Editing a nanobody against the UPF0102 protein AKJ09_06638 from Myxococcota

Target sequence: MSPLPASHARGRAAEQAAAEWLLQRGFRVLWRNLRIGALELDIVAKKDDLVVIVEVRTRGRGSFESALGSISPAKQRLLLRGARGLWRGRLAKMPDVARVRIDVAAVTFGDDDAPSIEWIAGAITE

Starting nanobody, numbered sequentially along the chain: QVQLAESGGGLVQAGGSLRLSCAASGRTFRFITLGWFRQAPGKERDFVAGILVDDDPPYYADSVKGRFTITRDNYKNTLYLQMDSLKPEDTAVYYCKGAYEAPRGVPFRAVWGQGTLVTVSS

Predicted complex (target, then binder):
Amino acid sequence: MSPLPASHARGRAAEQAAAEWLLQRGFRVLWRNLRIGALELDIVAKKDDLVVIVEVRTRGRGSFESALGSISPAKQRLLLRGARGLWRGRLAKMPDVARVRIDVAAVTFGDDDAPSIEWIAGAITE
Amino acid sequence: QVQLAESGGGLVQAGGSLRLSCAASGRTFRFITLGWFRQAPGKERDFVAGILVDDDPPYYADSVKGRFTITRDNYKNTLYLQMDSLKPEDTAVYYCKGAYEAPRGVPFRAVWGQGTLVTVSS
């Protein structure tokens, strides 16, 4: 059996784990890997009047870096611009959207490929 | 808290014009978008027109483009919708919606007005 390259398989698995985490909490995924300007938004999901943009990170086992600390200030600014762009291009026209939030999901895989997620709601602000 | 209040609705003949106003009151917020929506009887609420407050030209639903004009007076915190060449299909309750930045850079929370009825007769 030829496994996929570990980094690609882990990236897709991490995004899937984050999507499932959202579904379990009543969110509906609207878009994955959505390009807004120069940025690609990993997951955009909606529950009631809230839209959440989720930046998904994969961490190695034993990493001590926090989920938010793994994201450079430059990337954080791009995500905020992406949220404004998403509003401009898509959300402003949706009558049932009243809030947008940016979350970070840091995913670590255990020995049996079981994901463990550190989720920070509202992680990225100015 | 911020409140939005629409005015200017009424009965008008097809081909006529109306100007809607949406006045903001209460705590001062920096709006990032302001817009108009409408809900016809038995239909879902639909987008009509919007403004990104910082710089960009207004944007419109295809069904009203060229007939409706959205404008804003920043000093009065008032949003306007000039509706020209009105059609019976424009009959609806019109709602104003404002989105503003929440603390710490969350792009927006939104607030709605109570609505104003526009009826366009044949």

All structures and binding outcomes here are computer predictions, not measurements.

Q: What does E101→Y do in the binder's CDR3?

A: It is predicted to impair binding. The glutamate forms a salt bridge with the target's helical R84, whereas the tyrosine variant cannot be placed reliably on the target. A bulky ring may fit poorly here, though that is only an inference. The starting design remains the baseline.

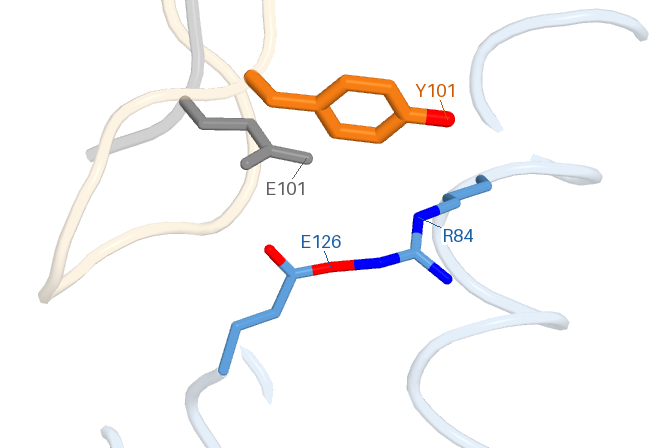
E101→Y near target R84 and E126, with the old side chain in gray, the new one in orange and target residues in blue. In every panel, a dashed line is a polar contact in that particular model; the text follows the consensus of the predictions, so the two can differ.

Q: How does P57→S in CDR2 fare?

A: The modelled interaction gets much stronger, and this variant becomes the baseline. The contacts do not explain it: neither residue touches the target consistently, and binder D55 even loses its salt bridge to target R88. Removing proline's backbone constraint may let the loop settle differently.

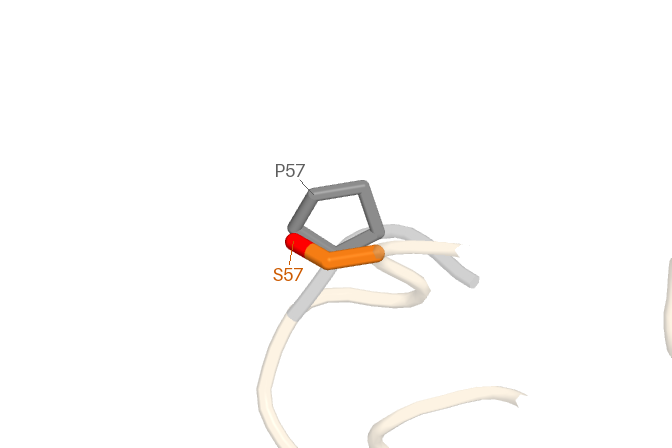
P57→S, with no target residue close enough to be drawn.

Q: What comes of I32→W/T33→V/P107→N, spanning CDR1 and CDR3?

A: Together they are expected to hurt, so none is kept. Tryptophan extends the isoleucine's contact with target R88 to R84 and W87. Valine still meets W87 but lacks threonine's hydrogen bond to it and its contact with target A92. Asparagine trades some of proline's packing for hydrogen bonds to the backbone of target V100, I102 and I124. No single edit can be blamed.

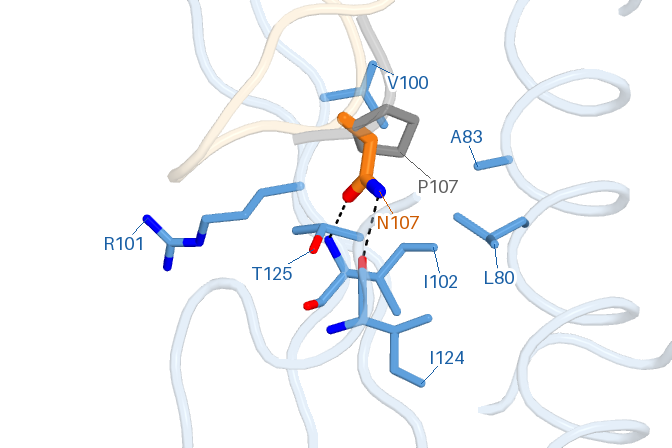
P107→N among target L80, V100, I102 and I124.

Q: What about T33→L alone, in CDR1?

A: Predicted binding is essentially unchanged, and the baseline stands. Leucine rests against target W87 and A92 as threonine does, but has no hydroxyl to hydrogen-bond with W87. That bond seems dispensable, or is offset by new packing from binder Y59 and A110.

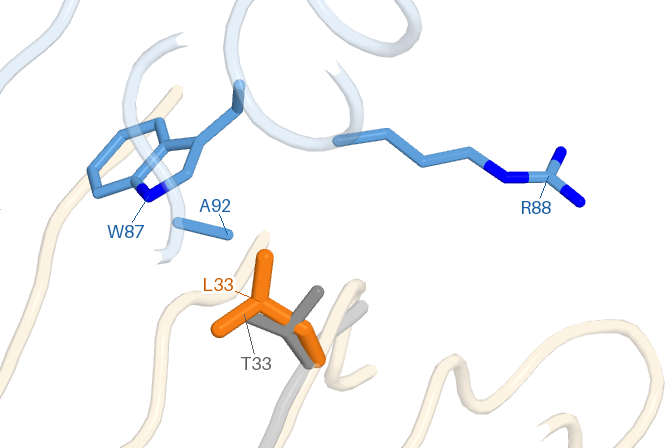
T33→L beside target W87, R88 and A92.

Q: And I32→L, next door?

A: The modelled interaction holds steady, so isoleucine stays. The contact shifts from target R88 to R84, one helical turn away. Either arginine's aliphatic stem appears to be an adequate partner for a medium hydrophobic side chain.

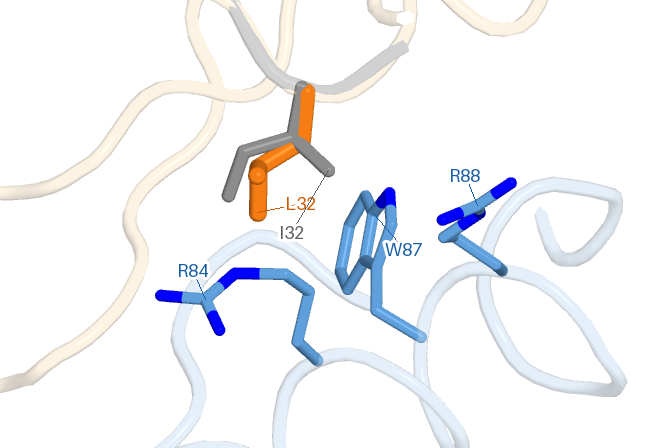
I32→L near target R84, W87 and R88.

Q: What happens with L52→F/A99→L/F108→L, across CDR2 and CDR3?

A: The combination is predicted to impair binding severely and is dropped. In the baseline, L52 leans on target R88 and A99 on target W87. Binder F108 nestles among target A83, W87 and V100 while pairing with V100's backbone. The variant has no dependable docked structure. Shrinking F108 or enlarging A99 might disrupt the fit around W87, but the edits are not separated here.

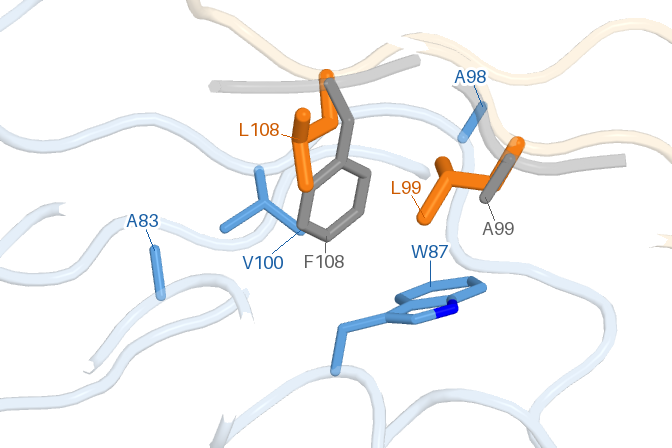
F108→L and A99→L with target A83, W87, A98 and V100.

Q: Does R109→K in CDR3 matter?

A: It is expected neither to help nor to hurt, and is not adopted. The arginine sits near the like-charged target R99, while lysine only grazes target A98 and R99. Both are positive, so any repulsion may simply persist.

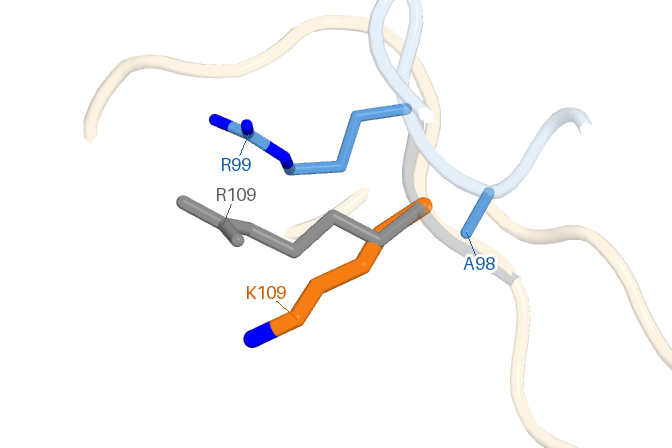
R109→K beside target A98 and R99.

Q: What does L52→F do by itself in CDR2?

A: It is predicted to improve binding and joins the baseline. Like leucine, phenylalanine lies against target R88, but its flat ring plausibly suits arginine better, perhaps through a cation–π interaction. Binder D55 also regains its salt bridge to R88, and binder Y59 reaches target A92. This suggests that the earlier triple variant suffered from its CDR3 edits.

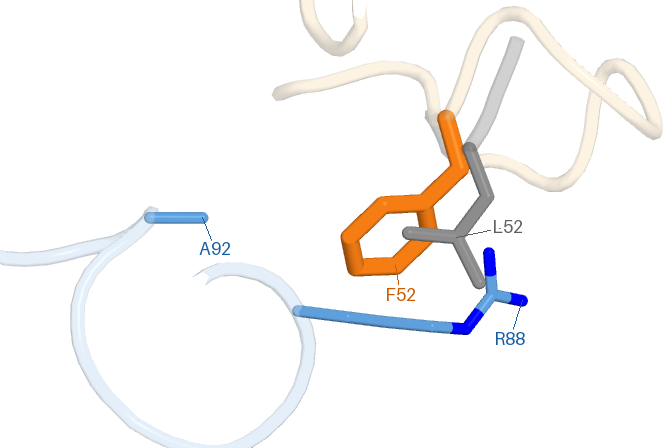
L52→F near target R88 and A92.

Q: What is the effect of D54→N in CDR2?

A: Modelled binding stays about level, and aspartate is retained. Its salt bridge with target R88 gives way to a glancing contact from the neutral amide. Binder D55 also pairs with R88 in the baseline, which may make this charge redundant.

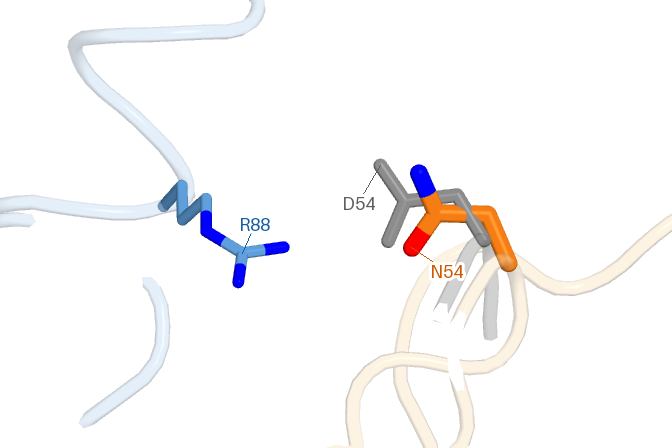
D54→N beside target R88.

Q: How does Y59→H in CDR2 turn out?

A: The modelled interaction gets weaker, so tyrosine stays. It covers both A92 and K93 in a target loop, while histidine reaches only K93. The smaller, more polar ring probably buries less of this surface.

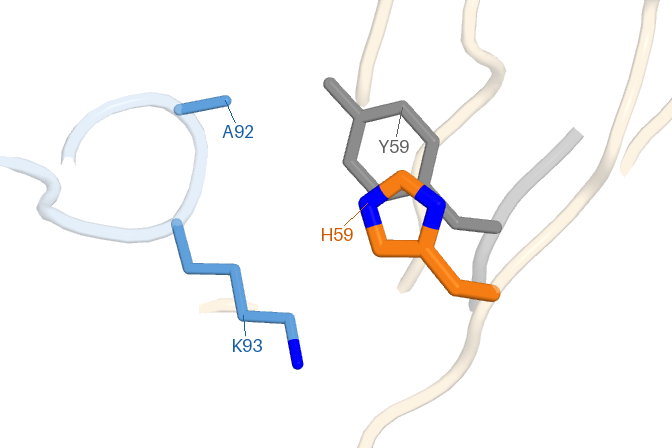
Y59→H against target A92 and K93.

Q: What follows from F52→A/Y59→H/F108→R, in CDR2 and CDR3?

A: These edits are expected to hurt greatly and are discarded. The baseline's rings engage target R88 (from F52), A92 and K93 (from Y59), and A83, R84, W87 and V100 (from F108). The variant's placement is too uncertain to assign new contacts. Y59→H is already unfavorable alone. Losing the ring at 52 and putting a positive charge beside target R84 could add to the damage.

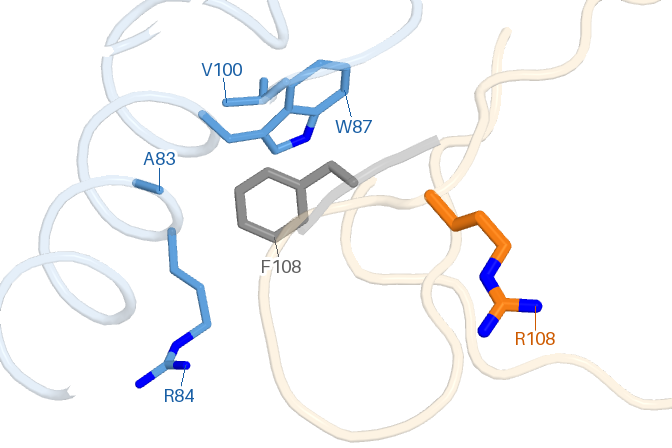
F108→R among target A83, R84, W87 and V100.

Q: What does E101→M do in CDR3?

A: The prediction hardly moves, and glutamate is kept. Methionine gives up the salt bridge to target R84, but also replaces a like-charge encounter with target E126 by a packing contact. These effects may cancel. The bridge thus looks nonessential, and tyrosine's earlier difficulty may lie in its shape.

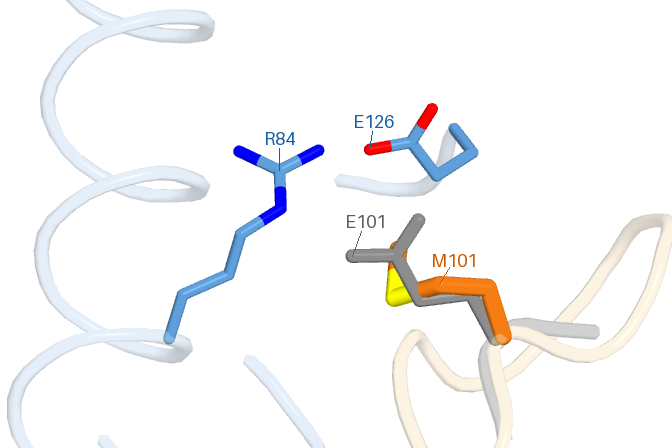
E101→M near target R84 and E126.

Q: And P107→V, further along CDR3?

A: This edit is predicted to improve binding greatly and is carried forward. Proline touches target I102. Valine keeps that contact, adds target L80 and forms a backbone hydrogen bond with target V100. Unlike proline, it has a backbone NH to offer the target's strand, which is a likely reason for the gain. Asparagine also pairs with V100 in its triple variant, but valine brings a hydrophobic side chain to a hydrophobic patch.

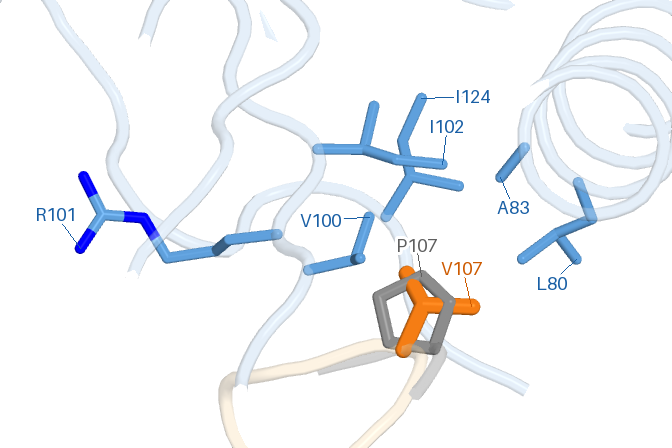
P107→V among target L80, V100 and I102.

Q: What changes with S57→N in CDR2?

A: Predicted binding is much the same, leaving the baseline as it is. Serine by now hydrogen-bonds to target R88, whereas asparagine only brushes it. That bond appears to contribute little.

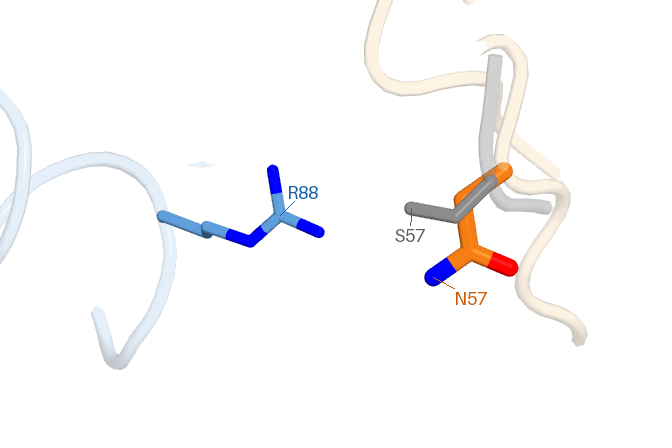
S57→N beside target R88.

Q: How does A99→Y in CDR3 fare?

A: The modelled interaction gets far weaker, and the edit is rejected. Alanine touches just target W87. Tyrosine also reaches target V97 and A98 and hydrogen-bonds to V97's backbone. However, binder I32 loses contact with target W87, and framework W112 with target P95, among other shifts. The large ring may be wedging the partners out of their preferred fit.

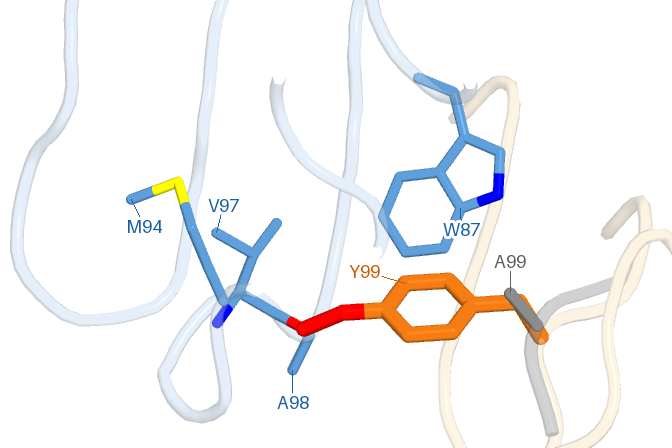
A99→Y among target W87, M94, V97 and A98.

Q: What results from S57→I/A99→V/V106→D, in CDR2 and CDR3?

A: The set is expected to help, and it becomes the baseline. Isoleucine only skims target R88, where serine makes a hydrogen bond, and binder D54 loses its salt bridge there. Valine at 99 preserves alanine's contact with target W87. At 106, a valine resting on target R101 becomes an aspartate that forms a salt bridge with target R99. That pairing is a plausible contributor, but no variant isolates it.

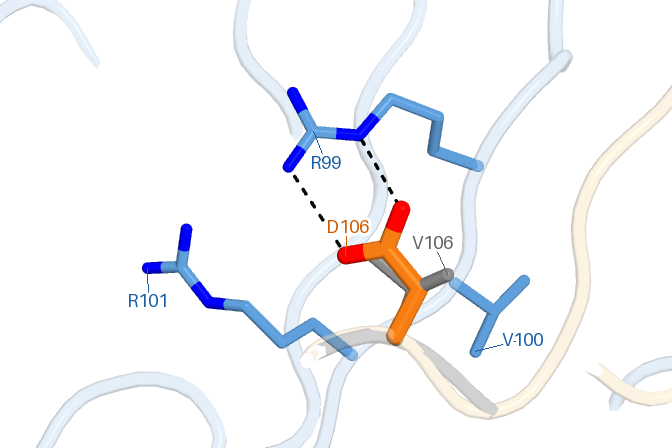
V106→D near target R99, V100 and R101.

Q: What about I32→P/F52→L/I57→S, in CDR1 and CDR2?

A: Binding is predicted to be heavily impaired, so the baseline is unchanged. Proline loses isoleucine's contact with target W87 and may distort CDR1. Leucine still meets target R88, but undoes an earlier favorable edit. Serine has no lasting contact where isoleucine lightly touches R88. How the loss divides among them is unknown.

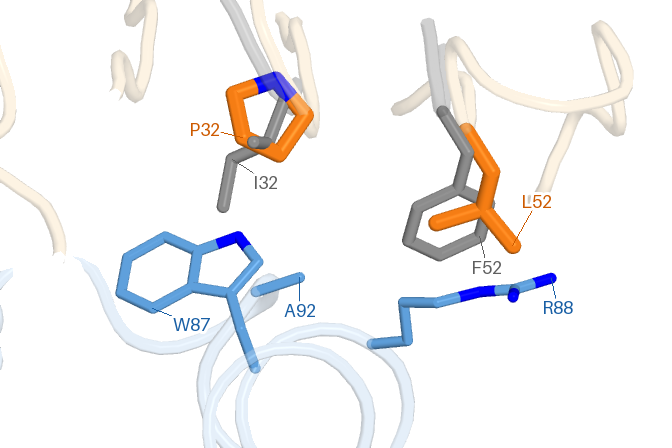
F52→L and I32→P with target W87, R88 and A92.

Q: What does D55→L do in CDR2?

A: The modelled interaction is about as strong as before, and aspartate stays. Leucine replaces the salt bridge to target R88 with packing against it, while binder D54 takes over the bridge. The neighboring aspartates appear able to stand in for each other.

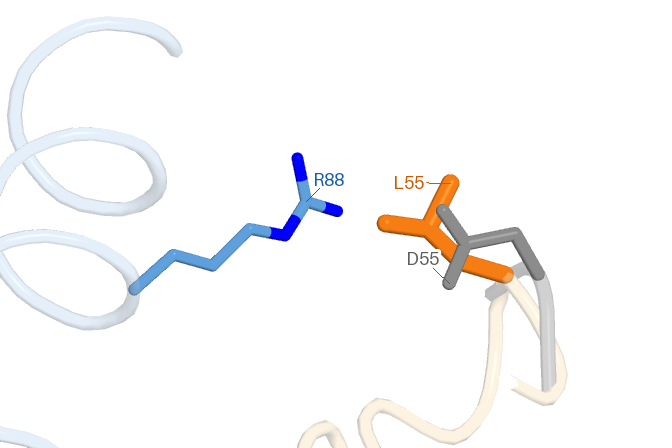
D55→L beside target R88.

Q: Which design comes out best overall?

A: The one carrying L52→F/P57→I/A99→V/V106→D/P107→V. It is predicted to bind far more strongly than the starting nanobody, with a confidently modelled interface.

Final sequence: QVQLAESGGGLVQAGGSLRLSCAASGRTFRFITLGWFRQAPGKERDFVAGIFVDDDIPYYADSVKGRFTITRDNYKNTLYLQMDSLKPEDTAVYYCKGVYEAPRGDVFRAVWGQGTLVTVSS

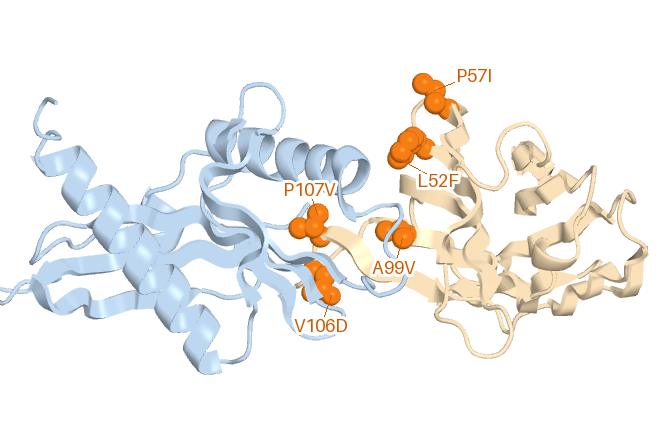
The final complex, with the target in pale blue, the binder in pale orange and side chains that differ from the start as orange spheres.

Q: What does this target want from a binder?

A: The predictions favor a CDR3 that pairs with the target's backbone at A98 and V100 and covers the hydrophobic surface around target L80, W87 and I102. That means a hydrophobic residue with a free backbone NH at binder position 107 and a small one at 99. Phenylalanine is the safer choice at 108, though it is only replaced in combinations. Aspartate at 106, facing target R99, belongs to a favorable set.

In CDR2, they favor phenylalanine at 52 against target R88 and tyrosine at 59 over target A92 and K93. Binder F37, R45, F47 and K97 hold the target's K93–V97 loop in the model, but are never varied.

Binder positions 32, 33, 54, 55, 101 and 109 each tolerate a substitution, and individual salt bridges to target R84 or R88 look negotiable. The predictions argue against proline at binder positions 57 and 107, tyrosine at 99 or 101, histidine at 59, and assuming that extra contacts mean a better fit.